# Editing a minibinder against toxin RelG

Target, toxin RelG: MGLEHYKVKSLKSVVERDLPNLPKTIRLRIQKAIKERLTIDPINFGEPLHHNLRRLRVGEYRIIYRVNQLEQIVTITEIGHRCDIYKK

Starting binder, 79 residues: MKSLKEILEEFFKKAKTEDERRDVRTVRRILRKGSIESFKALYEIVRKDPFYKPFQKEELERAWNRIKENPGEFKKFQQ

The predicted pose of the binder on its target:
């Protein structure tokens, strides 16, 4: 129904490490959030970080991504628990 | 009867946790910068997700109904 959907890509590390290491229920919730939020409006559903990165919160987990608005591509660079993914 | 602004203010008042308040910030951002399609997507996500609280579902439904009945008010938020 939405005509201006973003294509979502993930770095190799996200596909091979981050996603498989999530509990199954969390992984499904994250994948649903990607499909329902990042494909539709990755700018406004997430919050800006730095270095052109953005963050989407899904419970205690975070999806880090960047957006190429011209190409309509979202690139997911990292997924993890908030305590692990952005520690200061 | 409540305007979108009044709905957001009540939404924020009812939000007690940090996560709930961040949810209100996302709603505000979509109302100000997103499209009607983006807001509809947000509403559908919240309506279907059992982890959202009743007040969040109720306030977003009020906002969605208001947008459907008065698209001009939505455009005011886009400024």

The site on RelG includes helical residues E36, R37, I40, N44 and F45, loop residues D41 and G46, and charged strand residues E47, R55 and R57. The starting binder meets this surface mainly with helices 2 and 3.

All structures and outcomes here are computed predictions, with no laboratory measurement behind them. Each edit is made on the running best, initially the starting binder, and is compared with it.

## Trial 1

Is the T26->Y variant expected to keep, gain or lose binding?

Prediction: Likely to lose a great deal. Binder T26, in helix 2, rests against target F45. With tyrosine there, the binder has no reliable placement, which suggests that the space beside F45 is too small for a large ring. T26 stays.

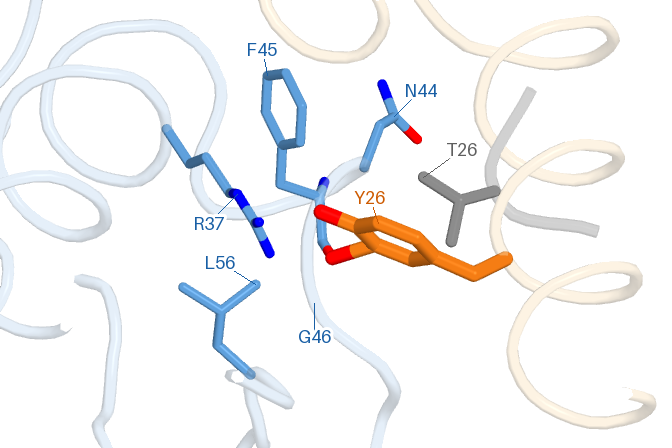
T26->Y, with the old side chain in gray, the new one in orange, and target residues including N44, F45 and G46 in blue. The close-ups each come from a single predicted structure, whose polar contacts are dashed; the discussion ignores those that don't recur across predictions.

## Trial 2

Can the G34->H variant out-bind the running best?

Prediction: No, it falls far short. Binder G34 sits in a loop, just grazing target D41 and N44, and the histidine variant yields no convincing complex. The loop may lack room for a side chain, or may need a backbone shape that glycine adopts easily. The edit is dropped.

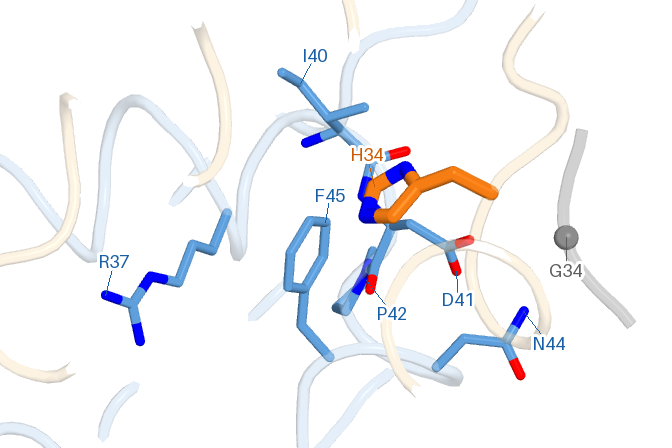
G34->H, laid onto the earlier design's pose, near target I40, D41, N44 and F45.

## Trial 3

How would R29->T change the binder's engagement with the target?

Prediction: It weakens engagement. From helix 2, binder R29 lies against target N44 and hydrogen-bonds to the backbone of target N44 and G46. Threonine is probably too short to reach those groups, and the variant's position on RelG is uncertain. The arginine stays.

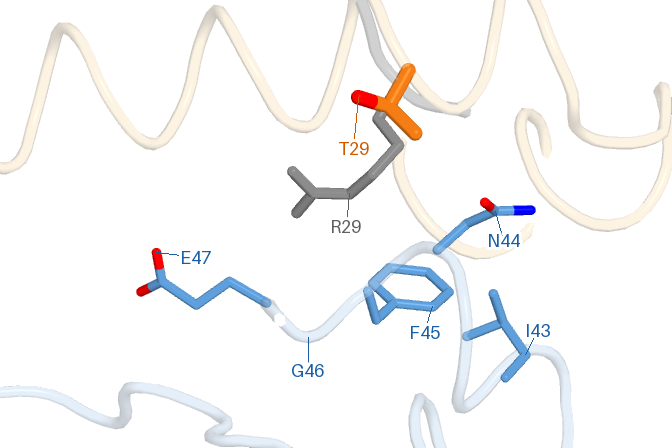
R29->T beside target residues I43 through E47.

## Trial 4

How does L42->F rate as a change to binding?

Prediction: Harmful, most likely. Binder L42, in helix 3, makes a hydrophobic contact with target F45. Phenylalanine is also hydrophobic, yet no dependable bound arrangement emerges. Its broad, rigid ring may fit poorly where leucine sits. L42 is retained.

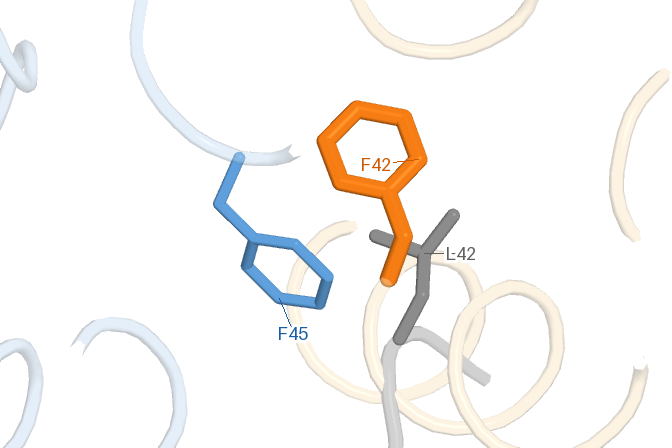
L42->F with target F45.

## Trial 5

Does K33->T favor binding or disfavor it?

Prediction: Neither, it seems. Binder K33, in helix 2, only brushes target N44, whereas threonine forms hydrogen bonds with it, including through the backbone. Elsewhere, binder D49 gains a salt bridge to target R29, but binder K48 nears the like-charged target K32, and binder I30 and I45 lose some packing. These shifts may cancel out. K33 stays.

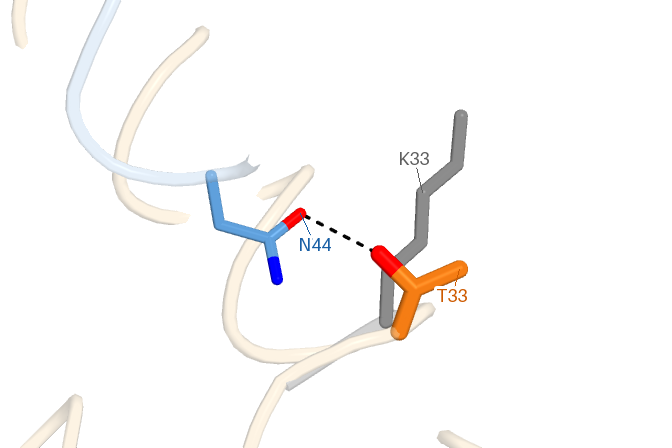
K33->T with target N44.

## Trial 6

Does Y52->G leave binding unchanged?

Prediction: No, binding goes down. The binder's loop residue Y52 hydrogen-bonds to target R37, while glycine makes no lasting contact. Binder D19 and D23 also lose their salt bridges to target R57, so a more flexible loop may alter how the whole binder sits. The edit is set aside.

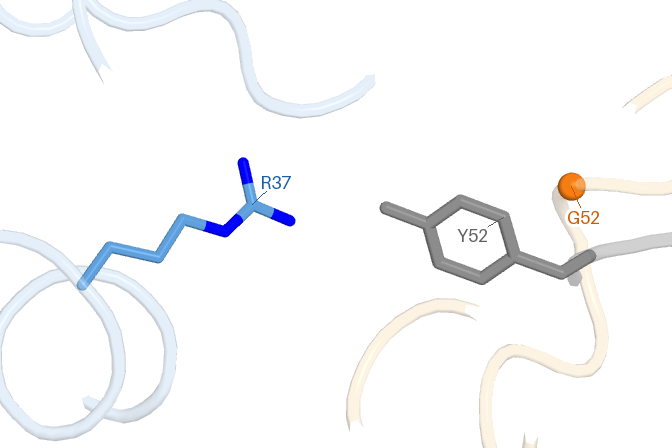
Y52->G with target R37.

## Trial 7

Should the R22->Q variant keep, gain or lose binding?

Prediction: Likely to gain, by a wide margin. Binder R22, in helix 2, leans on target R57, placing its positive charge near both R55 and R57 of the target. Neutral glutamine only skims these residues and target E47, so relief of repulsion is the likely benefit. Binder R29 also gains a salt bridge to target E47. This variant becomes the running best.

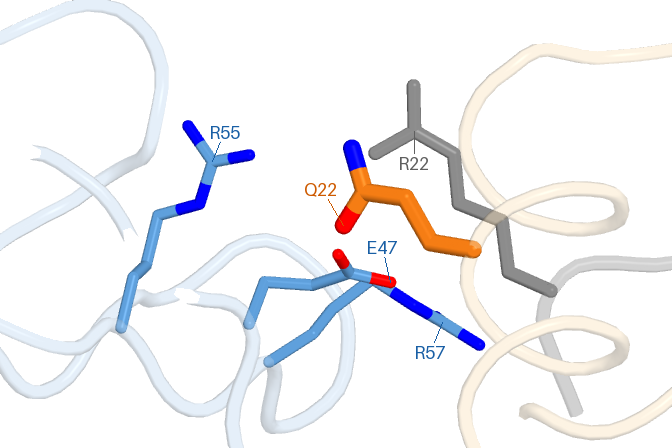
R22->Q among target E47, R55 and R57.

## Trial 8

Can the F11->L variant bind more tightly than the running best?

Prediction: Yes, it can. Binder position 11 lies in helix 1, where neither phenylalanine nor leucine touches the target consistently, so the contacts do not explain the gain. L11 is carried forward with Q22.

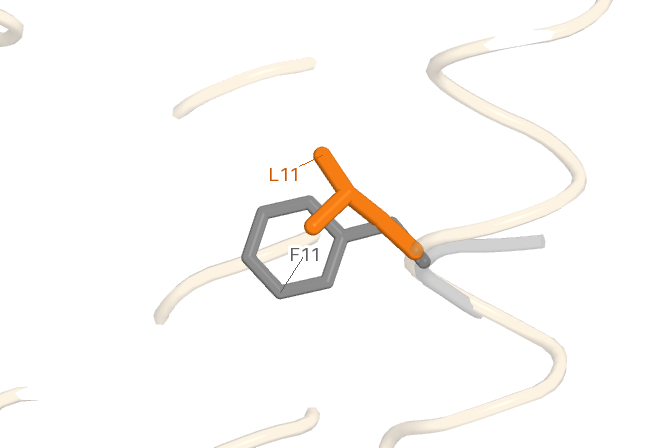
F11->L, with no target residue close enough to be drawn.

## Trial 9

What would A41->R do to engagement with the target?

Prediction: It weakens engagement. Binder A41, in helix 3, makes only glancing contact with target E36, I40 and F45. Arginine packs against F45, an added contact that does not account for the loss. A long, charged side chain may be costly beside this hydrophobic patch. A41 stays.

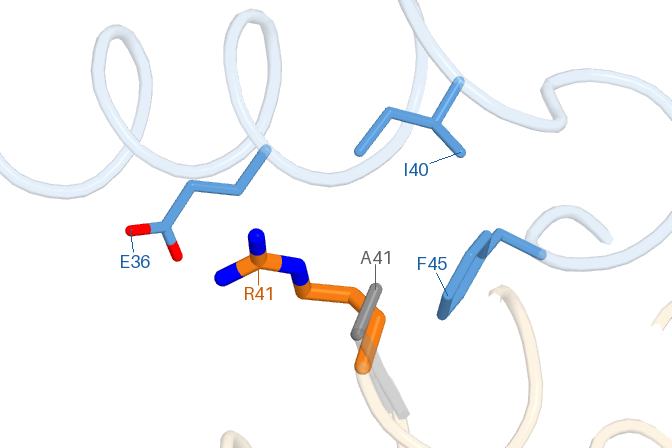
A41->R near target E36, I40 and F45.

## Trial 10

How should S38->P be rated for its effect on binding?

Prediction: Very harmful, most likely. Binder S38, in helix 3, touches target D41 and hydrogen-bonds to it. Proline remains in contact but loses the bond, and may also distort the helix. A new hydrogen bond from binder E37 to target H5 evidently does not compensate. S38 is retained.

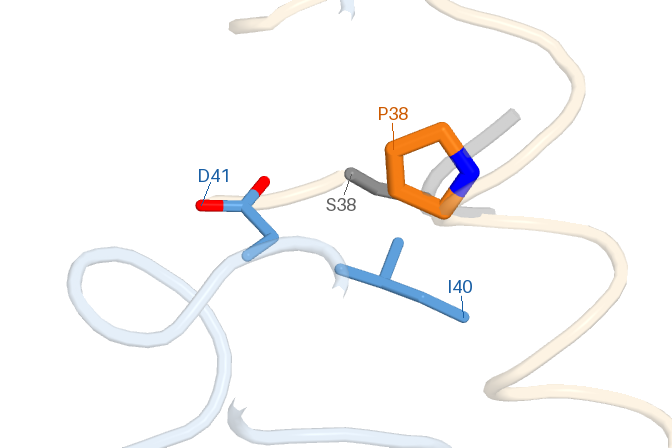
S38->P beside target I40 and D41.

## Trial 11

Is binding favored or disfavored by Q22->F?

Prediction: Strongly disfavored. In the running best, binder Q22 rests on target E47. Phenylalanine extends that packing to target L56 and R57, while binder I30 loses contact with target N44. Although hydrogen bonds appear elsewhere, a bulky nonpolar ring seems a poor match for this charged patch. Q22 stays.

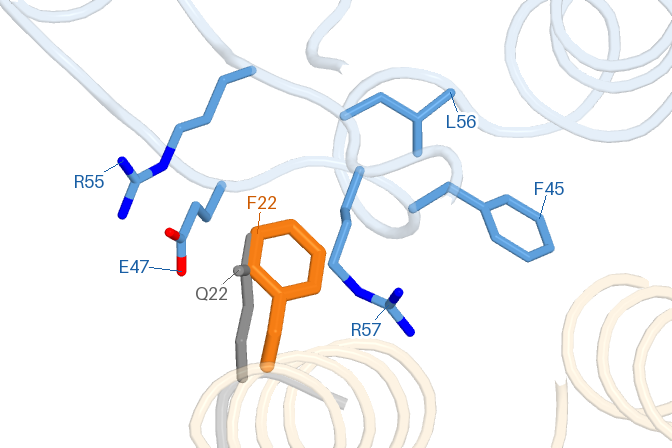
Q22->F near target E47, R55, L56 and R57.

## Trial 12

Is binding the same after Q22->E?

Prediction: No, binding goes up. Glutamate is close to glutamine in shape and keeps the packing against target E47. Its negative charge adds a salt bridge to target R55, and binder D19 gains one to target R57. These attractions appear to outweigh the like charge of E47 nearby. E22 joins L11 in the running best.

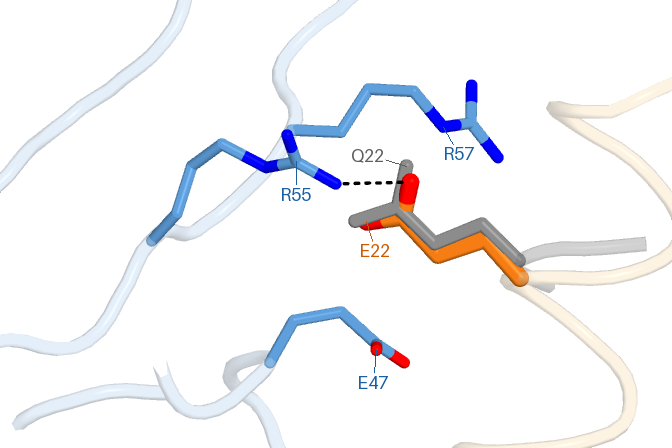
Q22->E among target E47, R55 and R57.

## Trial 13

Would the E37->F variant keep, gain or lose binding?

Prediction: Likely to lose binding. Binder E37, in helix 3, lightly touches target L3 and H5. Phenylalanine settles against target L3 and I40, a plausible hydrophobic pairing, so the contacts leave this loss unexplained. The edit is dropped.

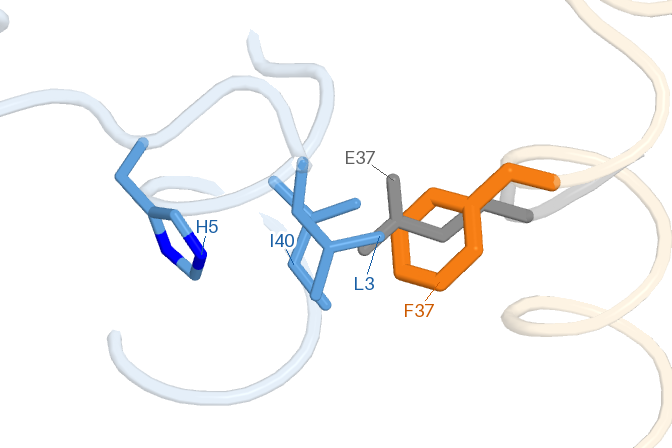
E37->F with target L3, H5 and I40.

## Trial 14

Can the E22->Y variant hold RelG better than the running best does?

Prediction: No, it falls short. Tyrosine lies against target E47 and R57 and hydrogen-bonds to the backbone of target F45, R55 and R57. However, glutamate's salt bridge to R55 disappears, as do those from binder D19 to target R62 and from binder R29 to target E47. Charge pairing seems worth more here than the ring's added contacts. E22 stays.

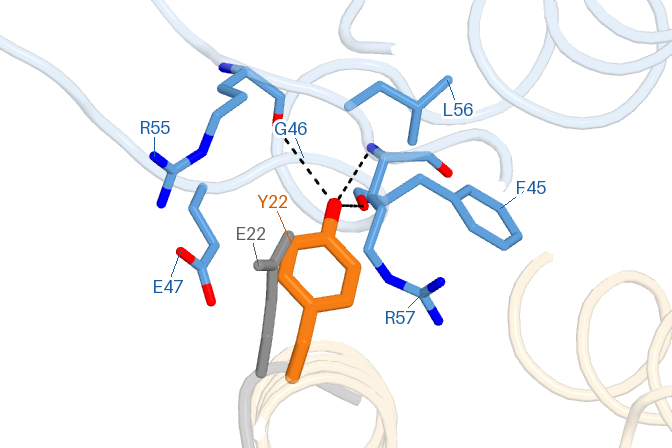
E22->Y near target F45, E47, R55 and R57.

## Trial 15

How would I30->R alter engagement with RelG?

Prediction: It weakens engagement sharply. Binder I30, in helix 2, nestles against target N44 and F45. The arginine variant cannot be placed with confidence, probably because it puts a long, charged side chain where a compact hydrophobic one covered F45. I30 is retained.

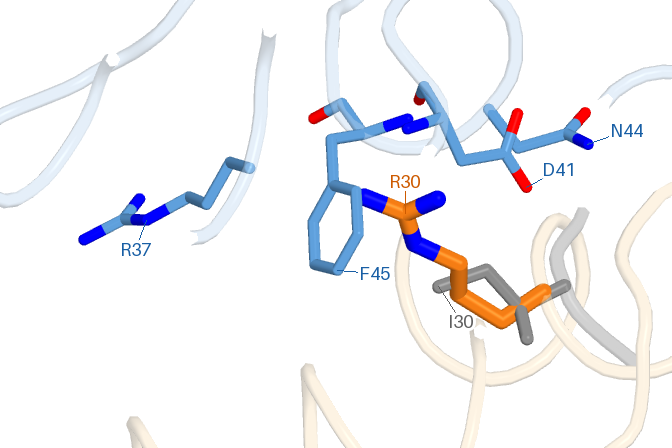
I30->R, laid onto the earlier design's pose, with target R37, D41, N44 and F45.

## Trial 16

How does R29->F rate as a modification to binding?

Prediction: Very harmful, most likely. Binder R29 now combines its hydrogen bonds to the backbone of target N44 and G46 with a salt bridge to target E47. Phenylalanine's side chain can form neither kind of bond, and no trustworthy complex results. Taken with the threonine trial, this suggests that the position needs both reach and polar chemistry. The arginine stays.

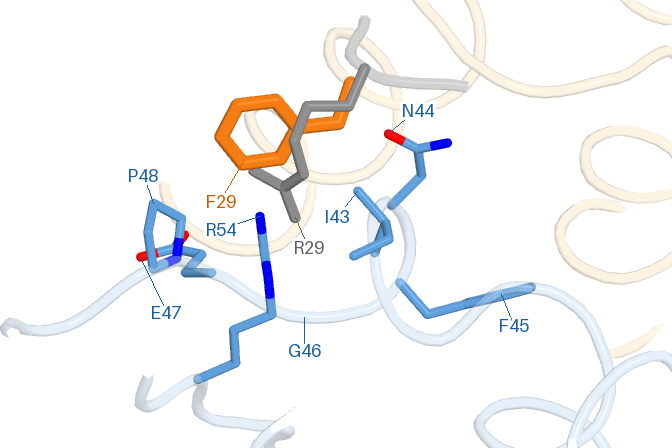
R29->F near target N44, G46, E47 and R54.

## Trial 17

Does G34->D work for binding or against it?

Prediction: Strongly against it. Glycine's light touch on target D41 and N44 gives way to an aspartate with no persistent target contact, and binder S38 stops packing against D41. Repulsion from D41 could contribute, but histidine also fared badly here, so limited room or loop shape is the likelier shared cause. G34 stays.

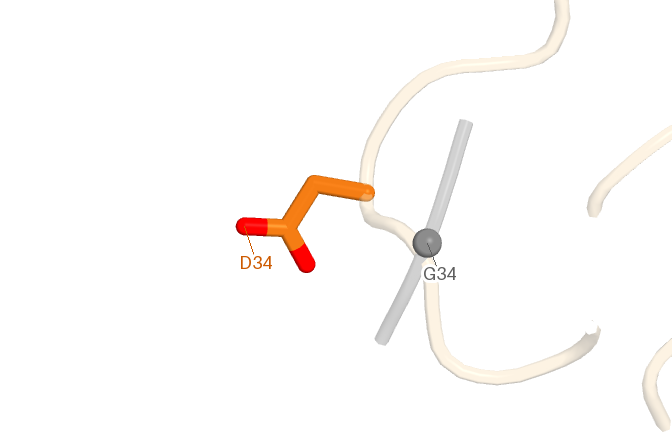
G34->D, with the old binder laid onto the new pose and no target residue close enough to be drawn.

## The overall best design

The overall best carries F11->L + R22->E, with position 22 reached by way of glutamine. It is predicted to bind far better than the starting binder, and its interface is modelled with confidence.

Final sequence: MKSLKEILEELFKKAKTEDEREDVRTVRRILRKGSIESFKALYEIVRKDPFYKPFQKEELERAWNRIKENPGEFKKFQQ

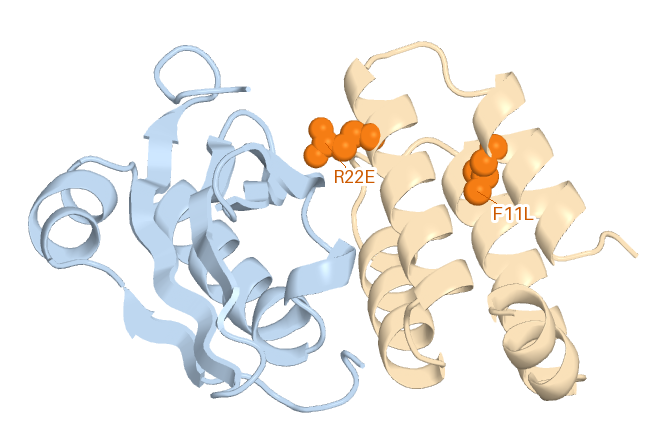
The whole final complex, with the target in pale blue, the binder in pale orange, and the side chains changed by F11->L + R22->E as orange spheres.

## What RelG wants from a binder

The predictions favor matched charges along helix 2. Binder D19, E22 and D23 pair with the target's basic patch of R55, R57 and R62, while binder R25 and R29 pair with target E47. At binder position 22, glutamate is preferred to glutamine, and arginine and aromatic rings are best avoided. Binder position 29 favors arginine, which also reaches the target's backbone.

Around target F45, the predictions favor the moderately sized side chains of binder T26, I30 and L42, with binder I45 completing the packing. They also favor a small alanine at binder position 41, glycine at 34, and serine at 38 to hydrogen-bond with target D41. Away from the interface, leucine is preferred to phenylalanine at binder position 11, for reasons the contacts do not reveal.

The predictions argue against extra bulk or charge beside target F45, proline at binder position 38, and larger side chains chosen simply because they touch more of the target.